A tyrosine on a strand of the target, a PqqD family protein from Thermomonas sp., lies at the heart of this site, flanked by methionines and leucines and not far from a hydrophobic patch between helices. The binder is a 68-residue miniprotein.

Target sequence: MEHRRLRRSPDALATQVDGDIMMLVLSTGMYHSLSGVAARIWEVLETPSTLDEISARIAEEYGVSLEQCRMDTQAFLADLSRAGLVDDFA

Starting binder: NIKIKKGARILRDFAKEKAKEAKEENPSDFALHSIPISELREQLPDYSDEEFLQVLLYFFAPELRENQ

Co-folded model of the target and the binder:
Amino acid sequence: MEHRRLRRSPDALATQVDGDIMMLVLSTGMYHSLSGVAARIWEVLETPSTLDEISARIAEEYGVSLEQCRMDTQAFLADLSRAGLVDDFA
Amino acid sequence: NIKIKKGARILRDFAKEKAKEAKEENPSDFALHSIPISELREQLPDYSDEEFLQVLLYFFAPELRENQ
Repeated sequence: MEHRRLRRSPDALATQVDGDIMMLVLSTGMYHSLSGVAARIWEVLETPSTLDEISARIAEEYGVSLEQCRMDTQAFLADLSRAGLVDDFA
Repeated sequence: NIKIKKGARILRDFAKEKAKEAKEENPSDFALHSIPISELREQLPDYSDEEFLQVLLYFFAPELRENQ
């Protein structure tokens, strides 16, 4: 996970509504939503990124512990991967 | 198309309400909330399957809405 560079899945269609990100994954038939820090992480993933890169940016932007941010980000990225919203870059 | 724009507004409002409900149920800032597309389909009973697909594309693919 920590050395893997992740990207937004090309199977996900996304749009923004009032600060929330709404997504459709056609292959799974599922609709997803993100808000708050989760939505910001999705924005960072416009550029393929590693866990450490995402965590450092989020911790700096929100003024929070890097250690706790990395743990929360890792769990969230695993959720995105299980939902088919991110995959490995390259 | 007025019907497709109306359908997209209905889905937008439903999605906003579902997001609010999800935040109340799980207030984590790192949460991913997920529901099956069938719940969106149920909001548009007077739309054909083709019209529903057009509504989905209008709502989720804003670059396609900006016809040249």

All structures and outcomes here are computed, with a model's assessment of the interface standing in for measured binding. Each variant is compared with the template, the best design up to that point.

## Variant 1

Q: What does Phe60→Gly do in the binder's third helix?

A: The variant ranks lower and is dropped. Phe60 rests against target Leu13, Met22, Met23, Leu24 and Tyr31. Glycine makes a backbone hydrogen bond to target Ala14 but gives up that packing, probably leaving a hydrophobic surface poorly covered.

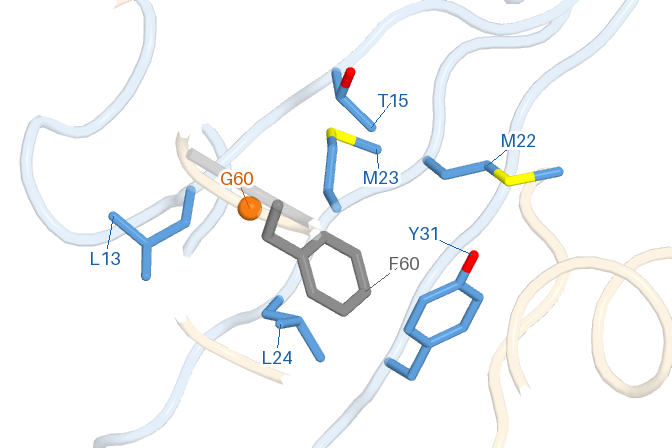
Phe60→Gly beside target Leu13, Met22, Leu24 and Tyr31, with the old side chain gray, the new one orange and target residues blue. These views use one predicted model apiece and draw its polar contacts as dashes; the discussion ignores those that don't recur across predictions.

## Variant 2

Q: How does Phe30→Trp fare in the binder loop before the strand?

A: It ranks higher and becomes the template. Phenylalanine touches target Val37, Ile41, Asp72, Thr73 and Phe76, whereas tryptophan keeps only Val37, Asp72 and Phe76. Elsewhere, binder Ala61 takes over from Phe60 against target Leu13. The broader ring may suit this helical surface, but the contacts do not explain the gain.

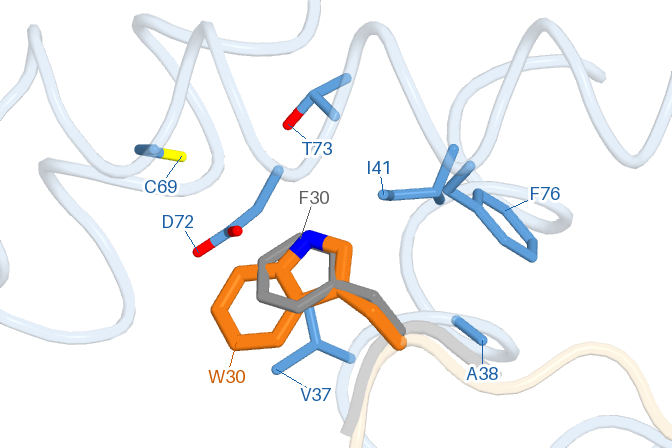
Phe30→Trp with target Val37, Ile41, Asp72, Thr73 and Phe76.

## Variant 3

Q: What follows from Arg9→Leu in the binder's first helix?

A: The ranking holds level, and Arg9 stays. Neither side chain makes a lasting contact with the target, so trading charge for hydrophobicity here probably matters little to the interface.

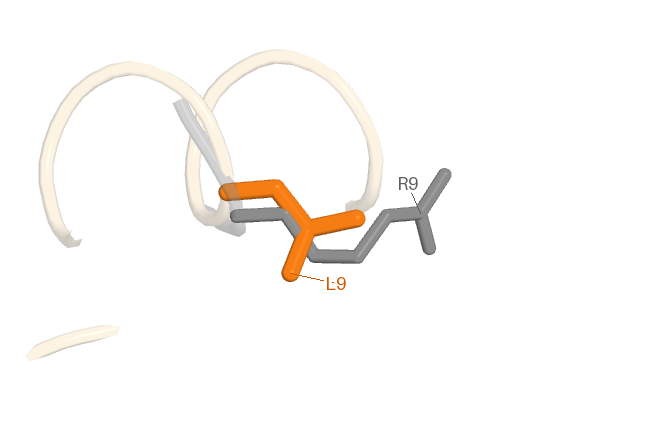
Arg9→Leu, with no target residue near enough to draw.

## Variant 4

Q: What is the effect of Ala31→Val in the binder's loop?

A: This variant ranks far lower and is discarded. Both residues only graze target Ser33, Leu34, Ala38 and Phe76. Binder Phe60 regains target Leu13, while the salt bridge from binder Lys23 to target Asp20 disappears. Valine's branching may disturb the loop, though its own contacts reveal no cause.

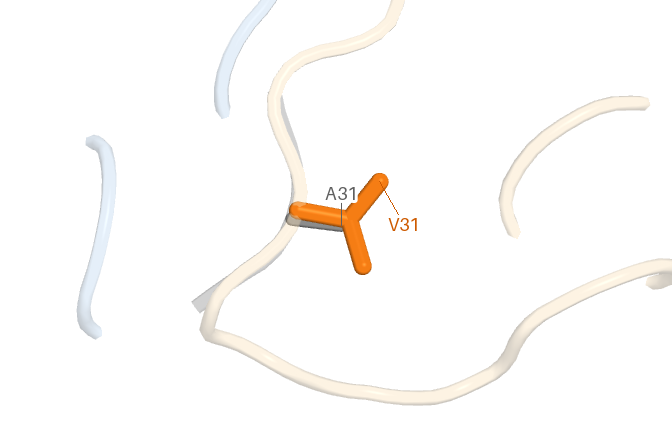
Ala31→Val, with no target residue close enough to appear.

## Variant 5

Q: One position along, how does binder Leu32→Val compare?

A: Valine ranks lower, so leucine remains. Leu32 reaches target His32, Leu34, Asp79, Leu80 and Leu85, while valine touches just Leu34 and Phe76. The shorter side chain seems unable to fill this largely hydrophobic pocket between strand and helix.

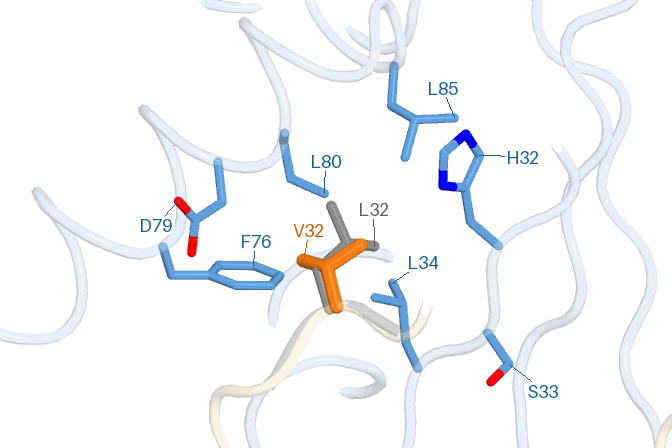
Leu32→Val among target His32, Leu34, Phe76, Asp79, Leu80 and Leu85.

## Variant 6

Q: What happens when the binder combines His33→Leu, Phe60→Asp and Ala61→Phe?

A: The combination ranks far lower and is set aside. Leu33, on the strand, keeps the backbone bond to target Ser33 and adds packing there. Asp60 abandons target Met22, Met23, Leu24 and Tyr31 and only brushes Ala14. Phe61 loses alanine's contact with target Leu13, and the bridge to target Asp20 also goes. A charge beside a hydrophobic patch is a plausible culprit, but the replacements are not separated.

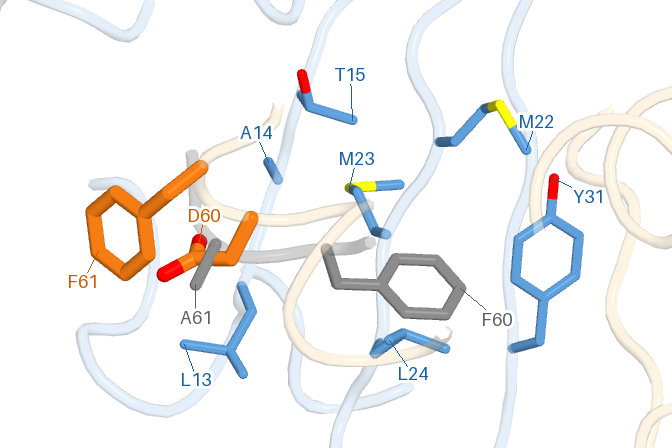
Phe60→Asp and Ala61→Phe near target Leu13, Ala14, Met22, Leu24 and Tyr31.

## Variant 7

Q: How does the binder's loop respond to Ala31→Asp?

A: It ranks far lower, and alanine stays. Aspartate skims the same target residues, Ser33, Leu34, Ala38 and Phe76, and binder Phe60 again picks up target Leu13. A carboxylate may be awkward in these mostly nonpolar surroundings, but the contacts leave the drop unexplained.

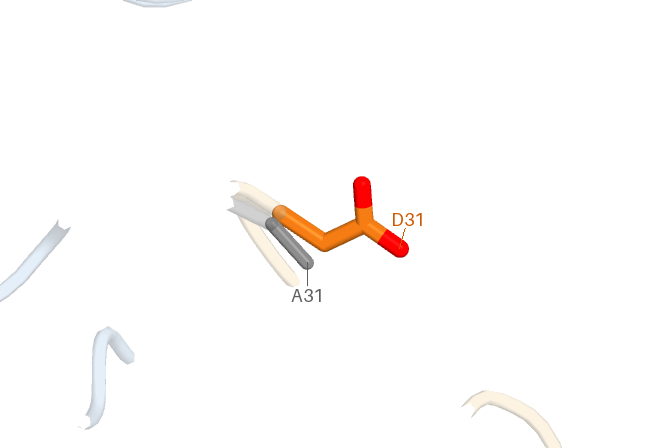
Ala31→Asp, with no target residue within drawing range.

## Variant 8

Q: What comes of Ala15→Ser in the binder's first helix, Ile35→Phe in its strand and Leu56→Gln in its third helix?

A: Together they rank higher, and all enter the template. Position 15 shifts from target Met22 to Tyr31. Phe35 keeps isoleucine's backbone bond and packing with Tyr31, and Gln56 still lies against target Leu24. Binder Lys16 adds packing on target Asp18, and Phe60 recovers Leu13. A snugger fit around Tyr31 is possible, but no single replacement can be credited.

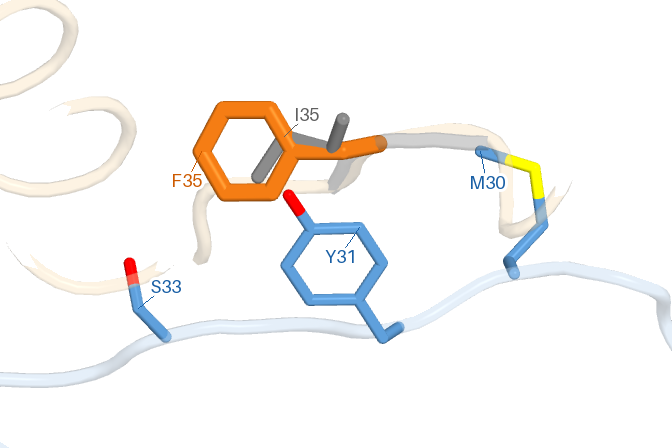
Ile35→Phe beside target Met30, Tyr31 and Ser33.

## Variant 9

Q: Where do Ser15→Met, Asp29→Phe and Phe60→Leu leave the binder?

A: It ranks far lower, so none is kept. Met15 adds target Met22 to its Tyr31 contact. Phe29, in the loop, retains the backbone bond to target Ala38 but loses the one to Val37. Leu60 holds only target Leu13 and Leu24, giving up Met22, Met23, Tyr31 and the Ala14 bond. Losses at either 29 or 60 could outweigh the methionine's extra reach.

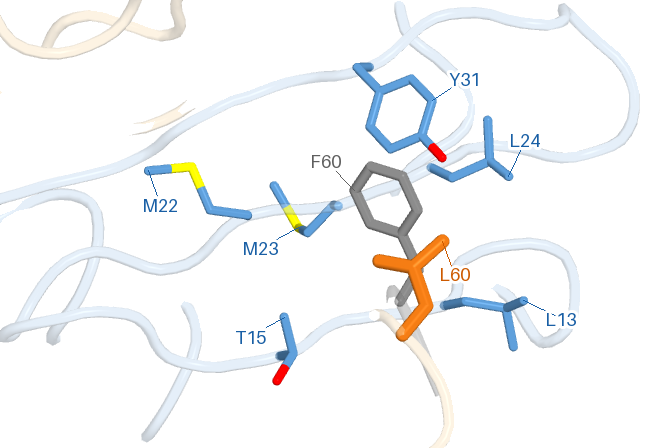
Phe60→Leu with target Leu13, Met22, Met23, Leu24 and Tyr31.

## Variant 10

Q: How do Asp29→Phe, Trp30→Pro and His33→Phe fare in the binder's loop and strand?

A: The set ranks far lower and is not retained. Phe29 moves to target Asp72, losing the backbone bonds to Val37 and Ala38. Pro30 adds target Ala38, Ile41 and Phe76 to tryptophan's partners, and Phe33 packs against target Ser33 while keeping its backbone bond. The lost bonds at the start of a target helix may matter more than the added packing, though the effects are entangled.

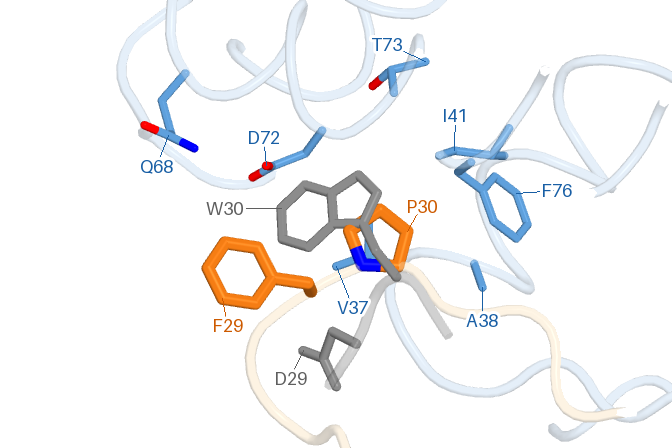
Trp30→Pro and Asp29→Phe near target Val37, Ala38, Ile41, Asp72 and Phe76.

## Variant 11

Q: What does binder Phe60→Ala do on its own?

A: Alanine ranks lower, and Phe60 remains. The methyl group reaches only target Leu13, leaving Met22, Met23, Leu24 and Tyr31, and the Ala14 backbone bond is lost. Alanine suits helices well, so this points to missing bulk, rather than flexibility alone, as glycine's earlier problem.

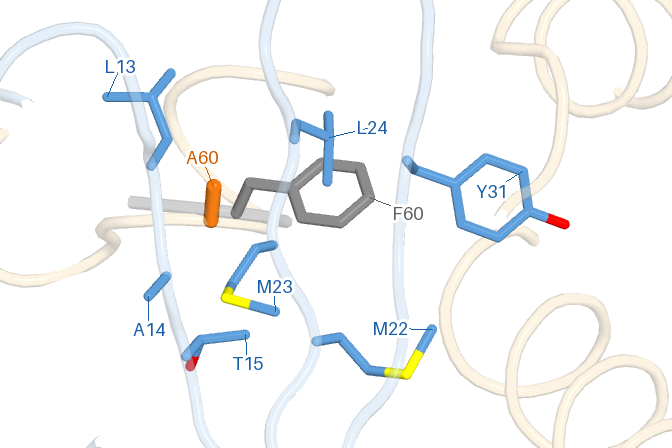
Phe60→Ala facing target Leu13, Ala14, Met22, Leu24 and Tyr31.

## Variant 12

Q: What results from Pro36→Lys at the end of the binder's strand?

A: The variant ranks about the same, and proline stays. Both residues lean on target Met30. Lysine's hydrocarbon stem can presumably supply that contact while its charge remains in solvent.

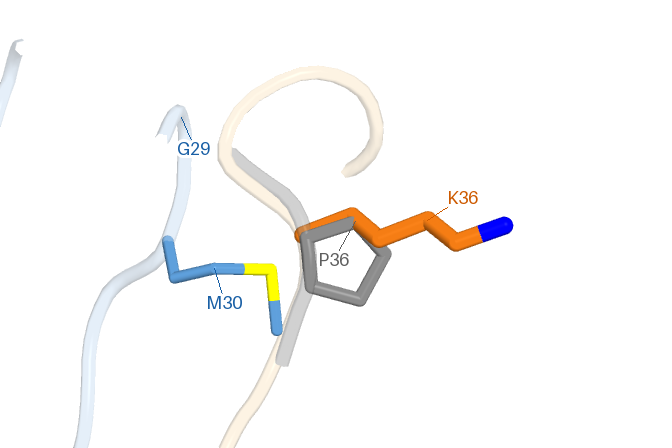
Pro36→Lys next to target Gly29 and Met30.

## Variant 13

Q: And what of Phe35→Lys in the same binder strand?

A: The ranking is essentially unchanged, and the template keeps Phe35. Lysine preserves both the backbone bond and the packing with target Tyr31. Strand pairing probably counts for more here than an aromatic ring, which cautions against crediting Phe35 for variant 8.

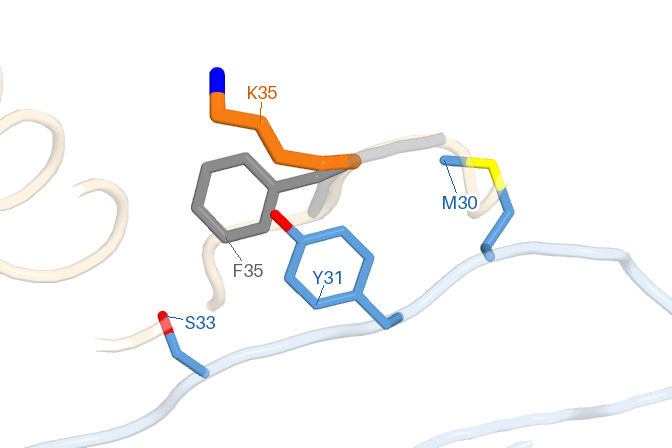
Phe35→Lys alongside target Met30, Tyr31 and Ser33.

## Variant 14

Q: How does Arg12→His compare in the binder's first helix?

A: It ranks level with the template, which retains Arg12. Either side chain rests on target Val17, although binder Ser15 slips off target Tyr31 in the variant. This nonpolar contact apparently does not need arginine's charge.

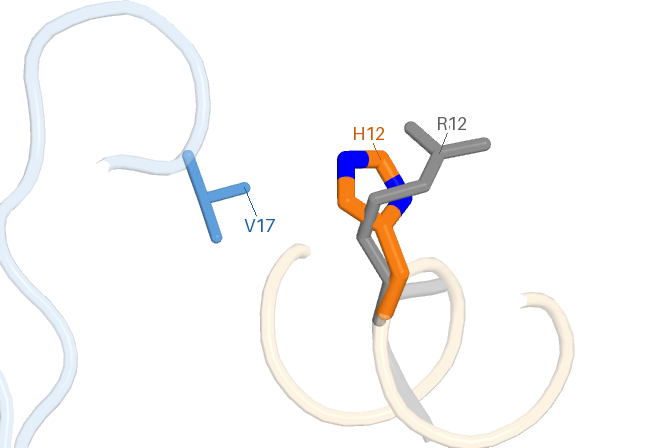
Arg12→His beside target Val17.

## Variant 15

Q: Further along that binder helix, what does Lys23→Gly do?

A: Glycine ranks far lower and is rejected. The salt bridge to target Asp20 vanishes with nothing in its place, and binder Ile37 and Leu53 lose target Met30 and Leu26, respectively. Glycine also tends to loosen helices, so both charge pairing and helix stability may contribute.

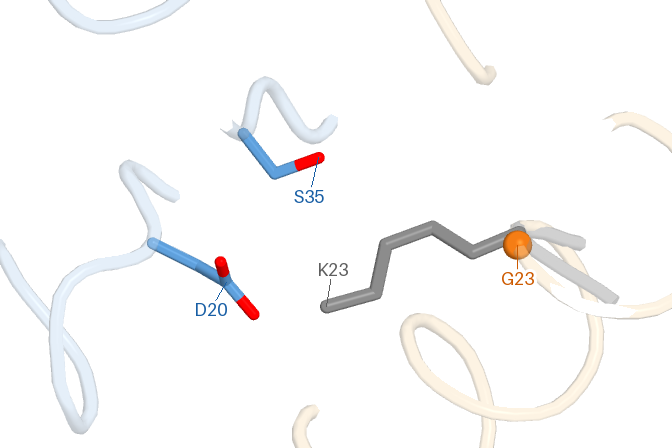
Lys23→Gly with target Asp20 and Ser35.

## Variant 16

Q: What is the joint effect of Leu57→Gly, Phe60→Leu and Pro62→Lys around the binder's third and fourth helices?

A: They rank lower, leaving the template as it is. Gly57 loses leucine's faint touch on target Leu13 and Leu26, and Lys62 loses proline's contact with target Thr15. Leu60 meets Leu13 and Thr15 but leaves Met22, Met23, Leu24, Tyr31 and the Ala14 bond. This fits a preference for phenylalanine at 60, without isolating it.

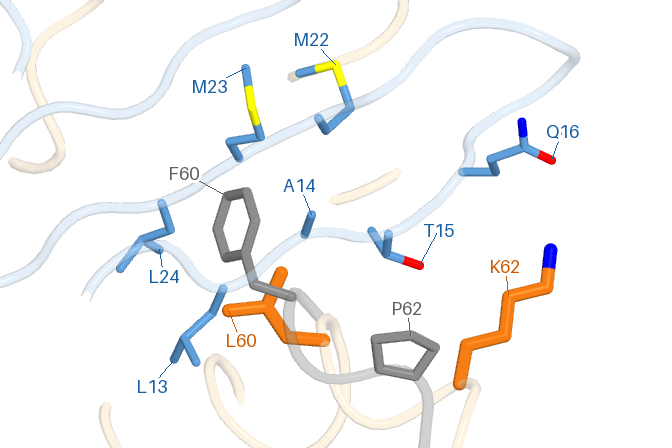
Phe60→Leu and Pro62→Lys near target Leu13, Thr15, Met22 and Leu24.

## Variant 17

Q: What happens when Trp30→Phe restores the binder's original loop residue?

A: The two rank about equally, and Trp30 stays. Phenylalanine keeps target Val37 and Asp72 and adds Ile41, Thr73 and Phe76. Tryptophan's earlier advantage does not recur in this template, so it may depend on context, and either ring seems to serve.

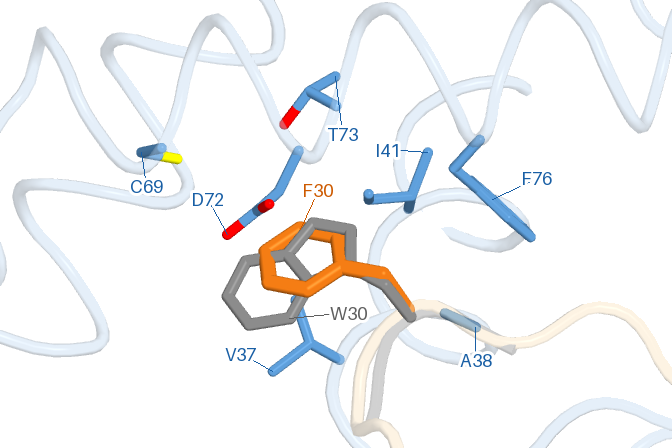
Trp30→Phe among target Val37, Ile41, Asp72, Thr73 and Phe76.

## Variant 18

Q: How does the binder fare with Ala31→Asn, Leu40→Val and Pro62→Asn?

A: Its rank barely moves, and the replacements are not carried forward. Asn31 grazes the same target residues as alanine, Val40 in the second helix still meets target Tyr31, and Asn62 lets go of target Thr15. Asparagine's tolerance here argues against size alone explaining the valine and aspartate results. Branching and charge are candidates, though the template and accompanying replacements also differ.

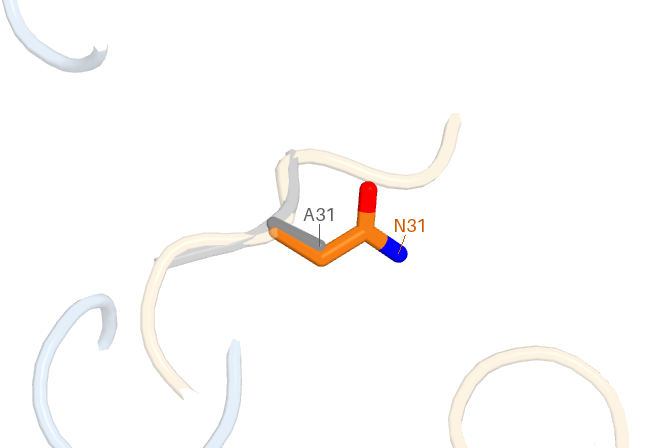
Ala31→Asn, with no target residue near enough to show.

## The best design

Variant 8 is the best overall, carrying Ala15→Ser, Phe30→Trp, Ile35→Phe and Leu56→Gln. It ranks far higher than the starting binder, and its predicted interface is confident.

Final binder: NIKIKKGARILRDFSKEKAKEAKEENPSDWALHSFPISELREQLPDYSDEEFLQVQLYFFAPELRENQ

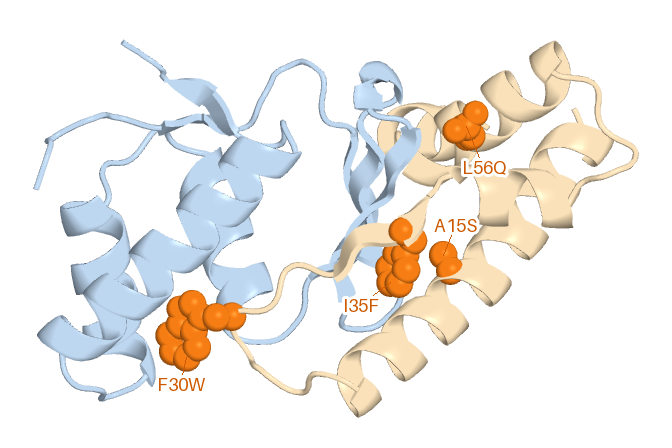
The final complex, with the target pale blue, the binder pale orange and side chains that differ from the start as orange spheres.

## What the target wants

The predictions favor a binder anchored by backbone hydrogen bonds, from its positions 33, 35 and 37 to target Ser33, Tyr31 and Gly29, and from Asp29 to target Val37 and Ala38. Around these, they favor phenylalanine at 60 over target Leu13, Met22, Met23, Leu24 and Tyr31, leucine at 32 in the pocket by target Leu34, Leu80 and Leu85, and tryptophan or phenylalanine at 30 against target Val37. Lysine at 23 supplies a partner for target Asp20.

Binder positions 9, 12, 35 and 36 appear tolerant of the replacements tried. The predictions disfavor shrinking Phe60 or Leu32, glycine at 23, and valine or aspartate at 31, where alanine is the best-supported choice. Phenylalanine at 29 and aspartate or leucine at 60 also look unpromising, though they appear only in combinations.